The target is a subtilisin inhibitor domain-containing protein from Pseudonocardiaceae.

Target sequence: MAFFEPIGACVLALACMAPAQPAESTFQLTSHDTRGRVGTVSLTCEPTGGSHPRRGNACDKLSEVDGKFDRLRAEPRACTLEYNPVDVSAVGKWRGEPVTFRTSYANPCVADNESAGVFTF

Starting nanobody sequence: QVQLQESGGGLVQAGGSLRLSCTTSGFTSSIALVSWFRQAPGEEREFVGRIFTIDDSTRYADSVKGRFTISRDNAKNTFYLQMNSLKTEDTAVYYCAALPFGENSLYWGQGTQVTVSS

The predicted pose of the binder on its target:
Amino acid sequence: MAFFEPIGACVLALACMAPAQPAESTFQLTSHDTRGRVGTVSLTCEPTGGSHPRRGNACDKLSEVDGKFDRLRAEPRACTLEYNPVDVSAVGKWRGEPVTFRTSYANPCVADNESAGVFTF
Amino acid sequence: QVQLQESGGGLVQAGGSLRLSCTTSGFTSSIALVSWFRQAPGEEREFVGRIFTIDDSTRYADSVKGRFTISRDNAKNTFYLQMNSLKTEDTAVYYCAALPFGENSLYWGQGTQVTVSS
């Protein structure tokens, strides 16, 4: 069942010609492991959008740390000791401020855990 | 049409050096990373190294660390693999592969043969 909703949530007839409001934060996120598994997604926050499969969670987690990717932490959980480095990057803006972030995790389980799912796509 | 073209392969004596090039064309979005792989006969394809284009940061397989260096020249749309102190076990077909933003799989080149003789 589809709800009628114009982009930008405008329901008034007067000026409902604007597209959805630009997001306060936008990113391109990239992931690469040594087995050739790769991906890129777009992520927007405030409002939430983009192609990230868990974009709602990603935006929530980034808001908790004010867009500081290096401060992302999930609750601890066990990961294997498999060595399969996952290299990630984020480029974009958090609430208008430019952000460039790059790091590595020991394996995909560590990447999911330590990024709080932000680099899982 | 997206294309990656490797060049610079050939025969070199052990201890020698070789520089491979990977020229990219036809991409409609920016390349997020380039990765180098190699495959020797009868073996699985092996990761060699990668470069992120955002800051040119690199990662190398342990077997090539300190001997191989990845770089690029944006004006030429070309990525390089500088291979120094080559060993006979470096003999393989070398592939470059690129991930453009918005994509979830690599585009692969055709490969270039590197043969290191003793």

All structures and binding effects described here are computed predictions rather than measurements.

The first variant changes the binder's Ser35 to Gly, in CDR1, where the serine hydrogen-bonds to target His32. The edit is predicted to be strongly deleterious and is dropped. No reliable bound structure emerges, but the missing hydroxyl is a likely cause.

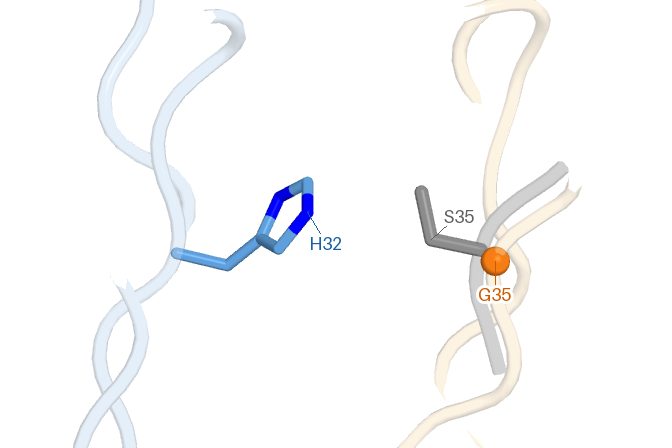
Ser35 to Gly beside target His32, with the old side chain in gray, the new in orange and the target in blue. Throughout, dashed lines are the polar contacts of just the one model drawn; only those that persist from model to model count as bonds in the text.

In CDR3, Asn104 to Ile replaces a residue that rests on target Gly39 and hydrogen-bonds to the backbone of target Thr40. This is predicted to be deleterious, so Asn stays. Isoleucine only grazes target Val38, Gly39 and Thr40, apparently giving up the bond without gaining packing in return.

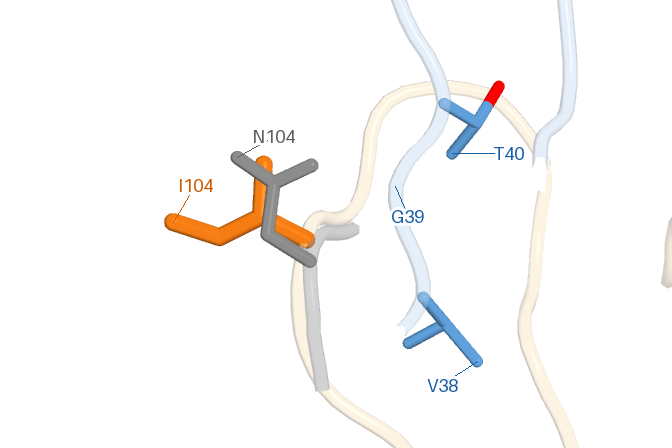
Asn104 to Ile, with target Val38, Gly39 and Thr40.

Ser57 to Thr alters a CDR2 residue that lies against target Arg102 and hydrogen-bonds to it. The predicted effect is strongly deleterious, and the edit is discarded. The complex cannot be modelled confidently; branching next to the backbone may fit poorly here.

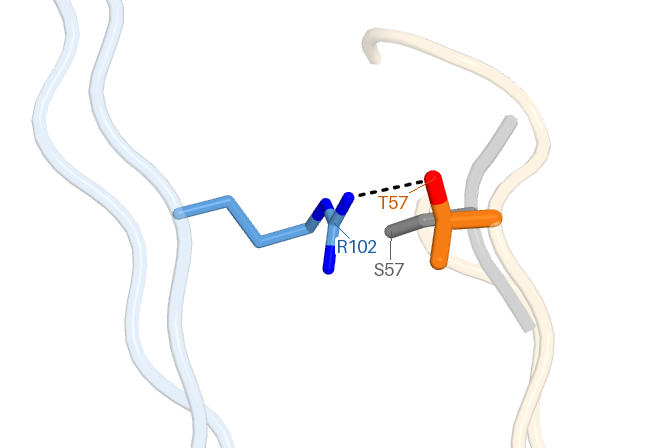
Ser57 to Thr, with target Arg102.

The next variant pairs Ile54 to Leu in CDR2 with Pro100 to Val in CDR3. The isoleucine contacts target Val91 and Thr100, while the proline brushes target Thr40. Together the edits are predicted to be strongly deleterious, and neither is kept. There is no dependable structure, and their effects cannot be separated.

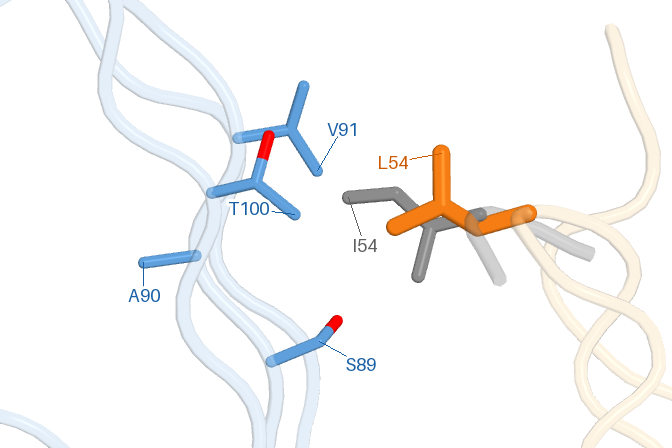
Ile54 to Leu, with target Ser89, Val91 and Thr100.

Arg50 to Tyr changes a CDR2 residue that packs against target His32 and forms a salt bridge with target Asp87. It is predicted to be deleterious, so Arg remains. Tyrosine touches both partners but offers Asp87 an uncharged hydrogen bond, probably a poor substitute for charge pairing. Elsewhere, CDR3 gains contacts with target Gln28 and Thr30, while binder Phe52 and Ser57 lose some packing.

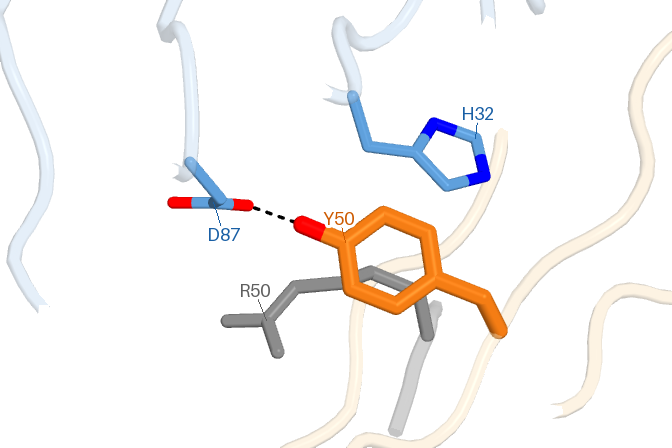
Arg50 to Tyr, with target His32 and Asp87.

Also in CDR2, Phe52 to Val replaces a ring lying against target Asp87, Val88 and Arg102. This variant is predicted to be deleterious and is set aside. Its placement on the target is uncertain, but valine is plausibly too short to cover the same surface.

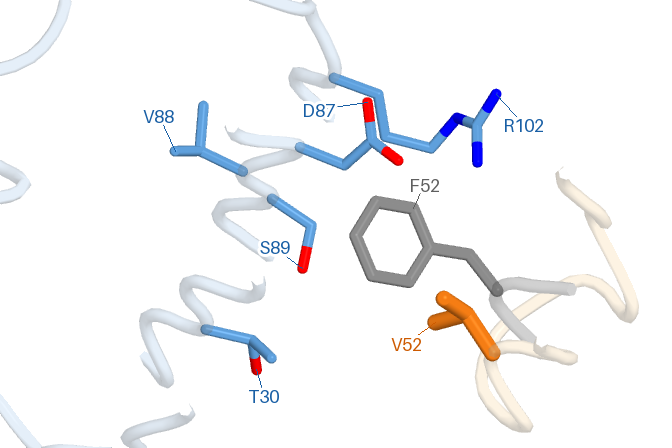
Phe52 to Val, with target Asp87, Val88 and Arg102.

Leu99 to Asn edits a CDR3 residue that sits along target Val38, Gly39 and Thr40. The change is predicted to be deleterious and is not kept. No trustworthy pose results, though a polar amide may be costly to bury beside the target's valine.

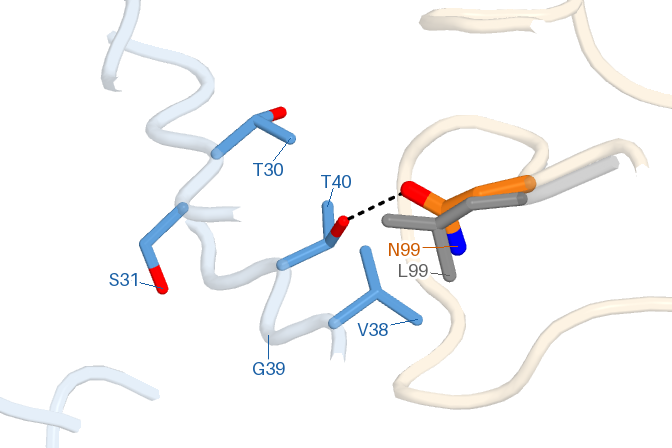
Leu99 to Asn, with target Val38, Gly39 and Thr40.

Leu99 to Ala comes with Pro100 to Ile, altering both that contact along the strand and the proline's light touch on target Thr40. The pair is predicted to be neutral, leaving the starting sequence as the best design so far. Alanine retains only target Val38, isoleucine skims target Thr40, and binder Leu106 picks up target Gly36. Leucine's full bulk may be dispensable, although the second edit could be compensating.

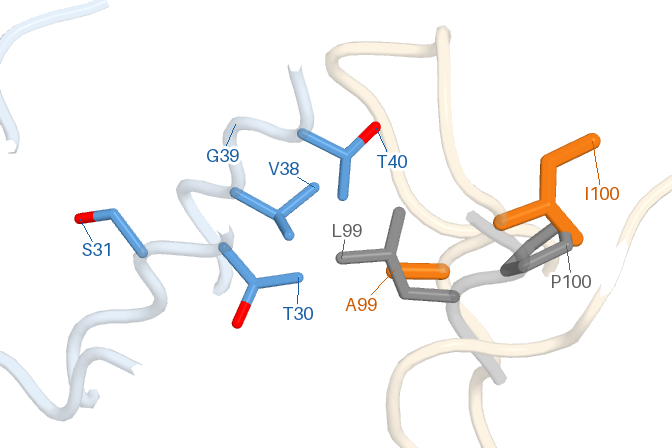
Leu99 to Ala and Pro100 to Ile, with target Val38, Gly39 and Thr40.

Ala32 to His in CDR1 is combined with Arg59 to Val in CDR2. The alanine just reaches target Thr30 and Thr40; the arginine contacts target Pro85, forms a salt bridge with target Asp87 and hydrogen-bonds to target Ser104. Predicted to be strongly deleterious, the variant is dropped. It gives no reliable complex. Losing arginine's polar network is a plausible cause, but histidine could also crowd the interface.

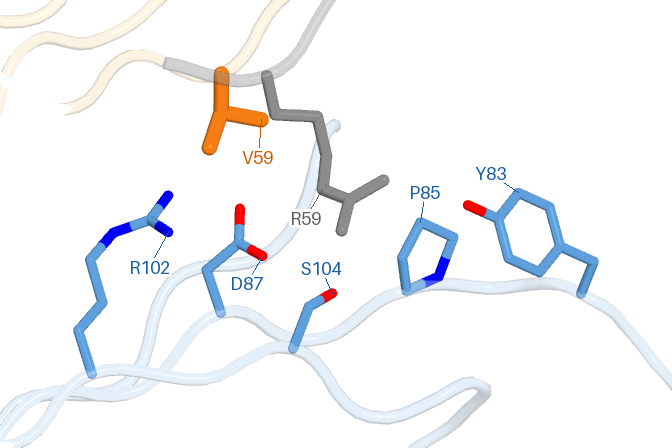
Arg59 to Val, with target Pro85, Asp87 and Ser104.

Ser35 to Asn exchanges the hydroxyl that bonds to target His32 for an amide. This is predicted to be strongly deleterious, and Ser stays. The binding geometry is unresolved, but the result suggests that polarity alone is insufficient and that side-chain length matters.

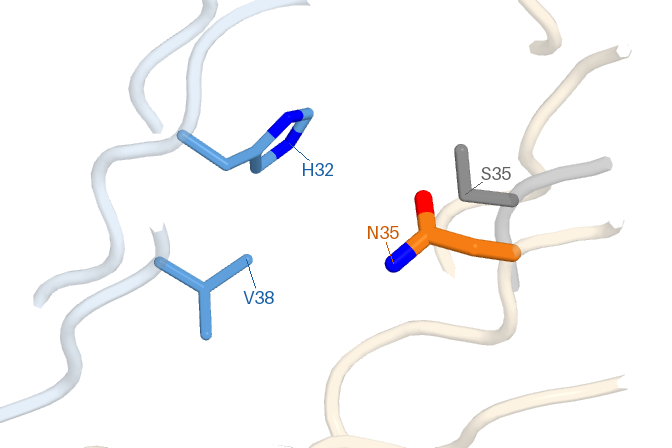
Ser35 to Asn, with target His32 and Val38.

Ser57 to Trp revisits the CDR2 serine that touches and hydrogen-bonds to target Arg102. The edit is predicted to be beneficial, and this variant becomes the best design so far. Tryptophan gives up the bond but spreads over target Asp87, Arg102 and Thr103. Binder Phe52 trades target Arg102 for Thr30 and His32, and binder Leu106 gains target Gly36. The broad ring probably supplies packing that neither serine nor threonine can, and aromatic faces generally pair well with arginine.

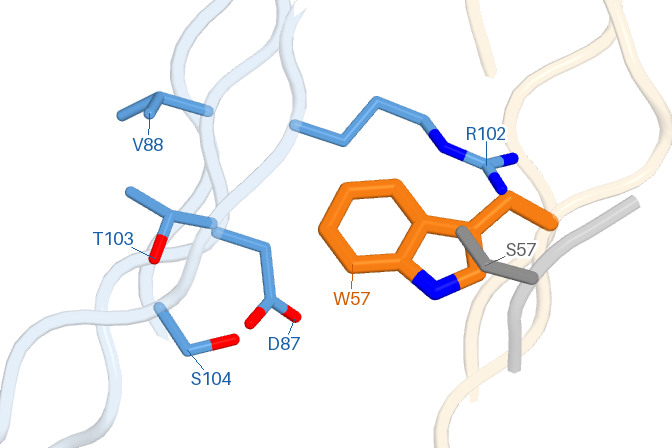
Ser57 to Trp, with target Asp87, Arg102 and Thr103.

From this design, Trp57 to Ser is tried with Asn104 to Arg. The tryptophan covers target Asp87, Arg102 and Thr103, and the asparagine now simply rests on target Gly39. The combination is predicted to be strongly deleterious and is discarded. Serine recovers its bond to target Arg102, and binder Phe52 regains that arginine while losing target His32. The new arginine makes only glancing contacts, including target Val41 and Phe121. Undoing the tryptophan likely explains part of the loss, and the loosely placed charge may add to it.

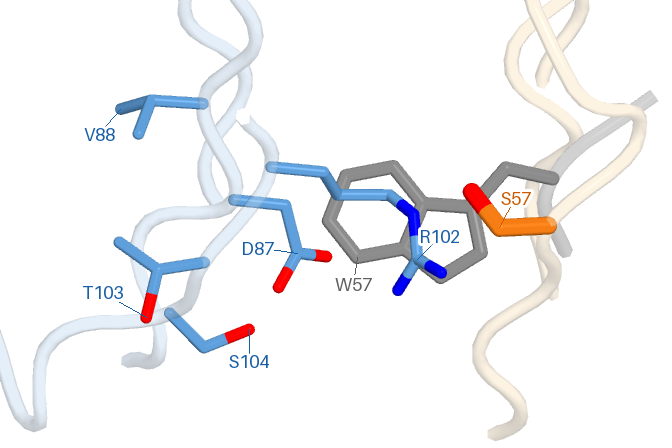
Trp57 to Ser, with target Asp87, Arg102 and Thr103.

Another variant joins Asp55 to Trp, in CDR2, with Asn104 to Met. The aspartate forms a salt bridge with target Arg102, and the asparagine contacts target Gly39. These edits are predicted to be beneficial, and both enter the best design so far. The new tryptophan lies across target Ser89, Val91, Thr100 and Arg102, while methionine reaches target Gly39, Val41 and Phe121. Wider nonpolar contact seems to outweigh the lost salt bridge, though neither edit can be credited alone.

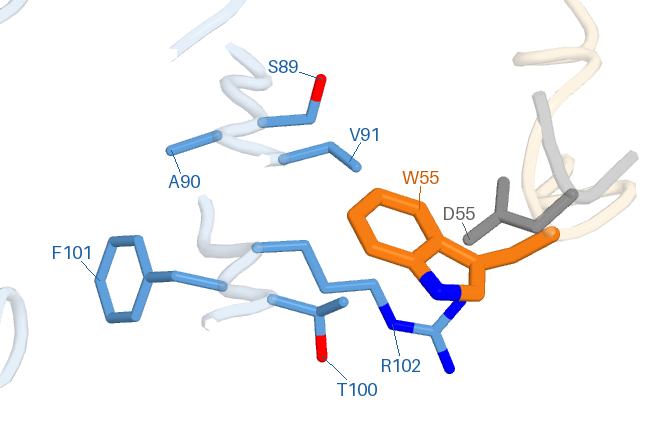
Asp55 to Trp, with target Ser89, Val91, Thr100 and Arg102.

Phe101 to Ile changes a CDR3 residue that leans on target Gln28 and Thr40. The predicted effect is beneficial, so the edit is carried forward. Isoleucine keeps only the packing against target Gln28, and the contacts do not explain the gain.

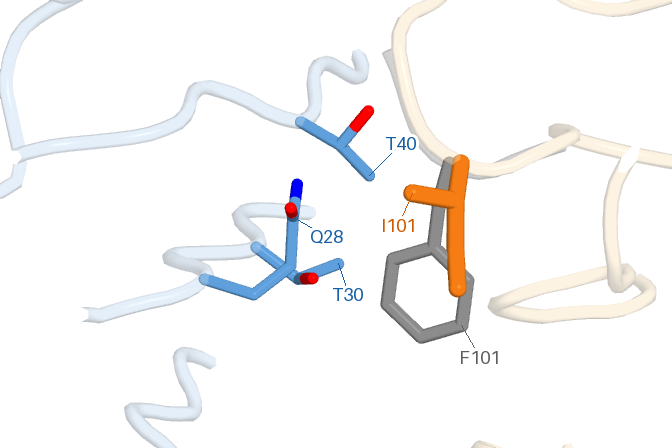
Phe101 to Ile, with target Gln28, Thr30 and Thr40.

Phe52 to His swaps the CDR2 ring that now contacts target Thr30, His32, Asp87 and Ser89. It is predicted to be strongly deleterious, and Phe is retained. Histidine hydrogen-bonds to target Ser89 but loses the packing, and binder Ile54 loses target Val91. Taken with the valine result, this suggests a need for a large nonpolar surface.

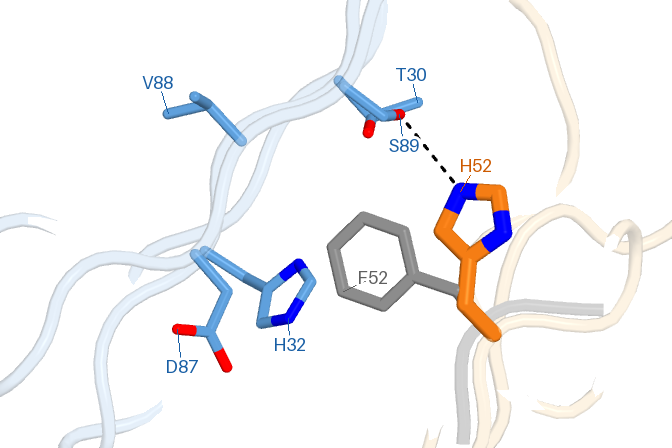
Phe52 to His, with target Thr30, His32, Asp87 and Ser89.

Ser35 to Asp puts a carboxylate in place of the hydroxyl bonded to target His32. This edit is predicted to be strongly deleterious and is dropped. No convincing complex is obtained; the group may be too large or too costly to strip of water.

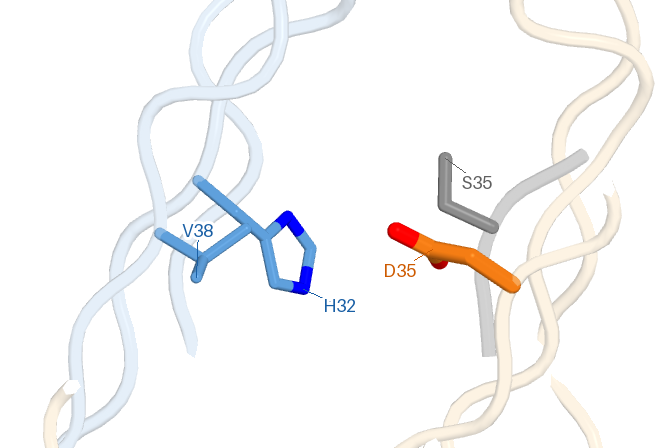
Ser35 to Asp, with target His32 and Val38.

Ser35 to Arg is paired with Ile101 to Met, changing partners of target His32 and Gln28, respectively. The variant is predicted to be strongly deleterious, so neither edit is adopted. Arginine still bonds to target His32, packs against it and target Gly36, and bonds to the backbone of target Asp33. Methionine only brushes target Gln28 and Thr40, and binder Leu106 loses target Gly36. Either a bulky charge at position 35 or looser packing at 101 could outweigh the added contacts.

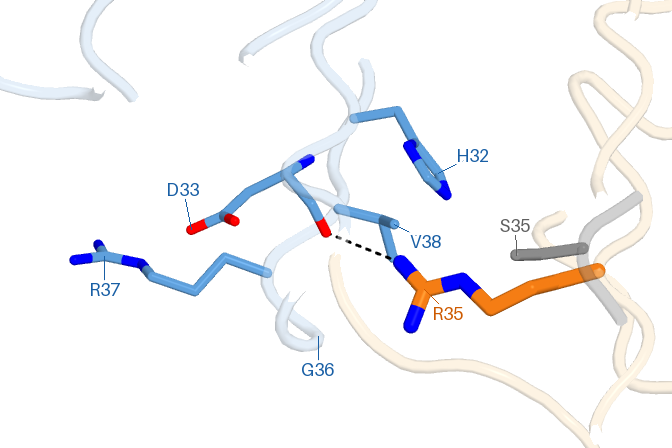
Ser35 to Arg, with target His32, Asp33 and Gly36.

Trp55 to Glu accompanies Gly102 to Asn in CDR3. The tryptophan spans target Ser89, Val91, Thr100 and Arg102, and the glycine's backbone hydrogen-bonds to target Thr40. Jointly they are predicted to be strongly deleterious and are discarded. Glutamate restores a salt bridge with target Arg102, while asparagine keeps the backbone bond and adds a bond to the backbone of target Ser42. However, the ring's packing disappears, binder Met104 loses target Val41, and binder Leu106 loses target Gly36. Lost packing is a likely cause, though replacing a flexible glycine may also strain the loop.

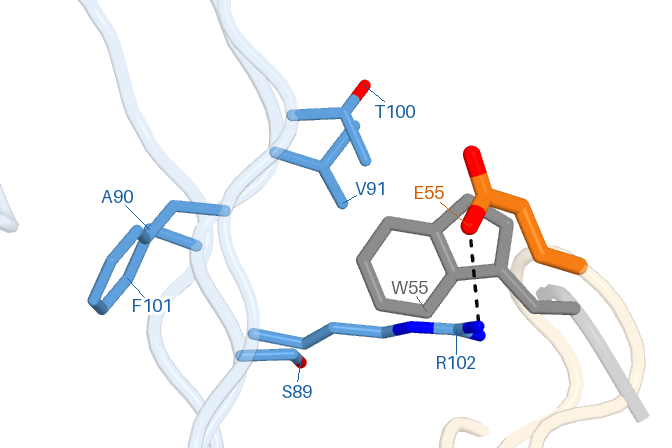
Trp55 to Glu, with target Ser89, Val91, Thr100 and Arg102.

The best design overall carries Asp55 to Trp, Ser57 to Trp, Phe101 to Ile and Asn104 to Met. Relative to the start, this set is predicted to be strongly beneficial, and the interface is modelled with confidence.

Final sequence: QVQLQESGGGLVQAGGSLRLSCTTSGFTSSIALVSWFRQAPGEEREFVGRIFTIWDWTRYADSVKGRFTISRDNAKNTFYLQMNSLKTEDTAVYYCAALPIGEMSLYWGQGTQVTVSS

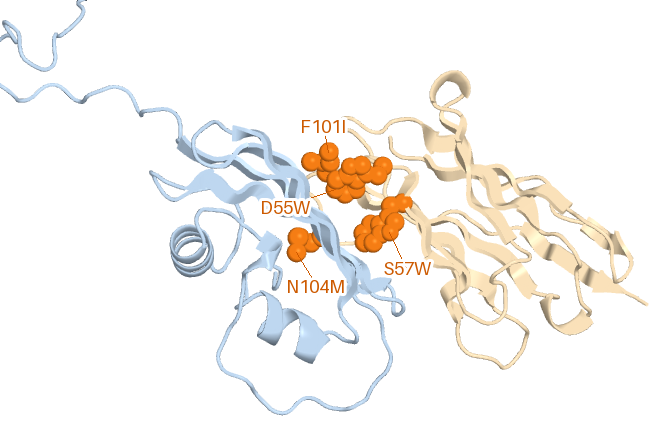
The final complex, with the target in pale blue, the binder in pale orange and side chains that differ from the start as orange spheres.

Against this target, the predictions favor broad packing over the strands around a few specific polar contacts. They prefer the binder's small Ser35 facing target His32, and support keeping the positive charges of binder Arg50 and Arg59 beside target Asp87. In CDR2 they favor large aromatics: Phe at 52, and Trp at 55 and 57 around target Arg102. In CDR3 they favor nonpolar side chains, with Leu or possibly Ala at 99, Ile at 101 and Met at 104, while the backbone of binder Gly102 and Glu103 bonds to target Thr40. The preferences at 55 and 59, and for Met104 and Ala99, rest on paired edits and are less certain.

The predictions argue against replacing the binder's Ser35, removing either arginine, making position 52 smaller or more polar, placing Asn at 99, or using side chains that branch next to the backbone at 57 and 104. They also discourage trading broad aromatic contact for a single hydrogen bond or salt bridge.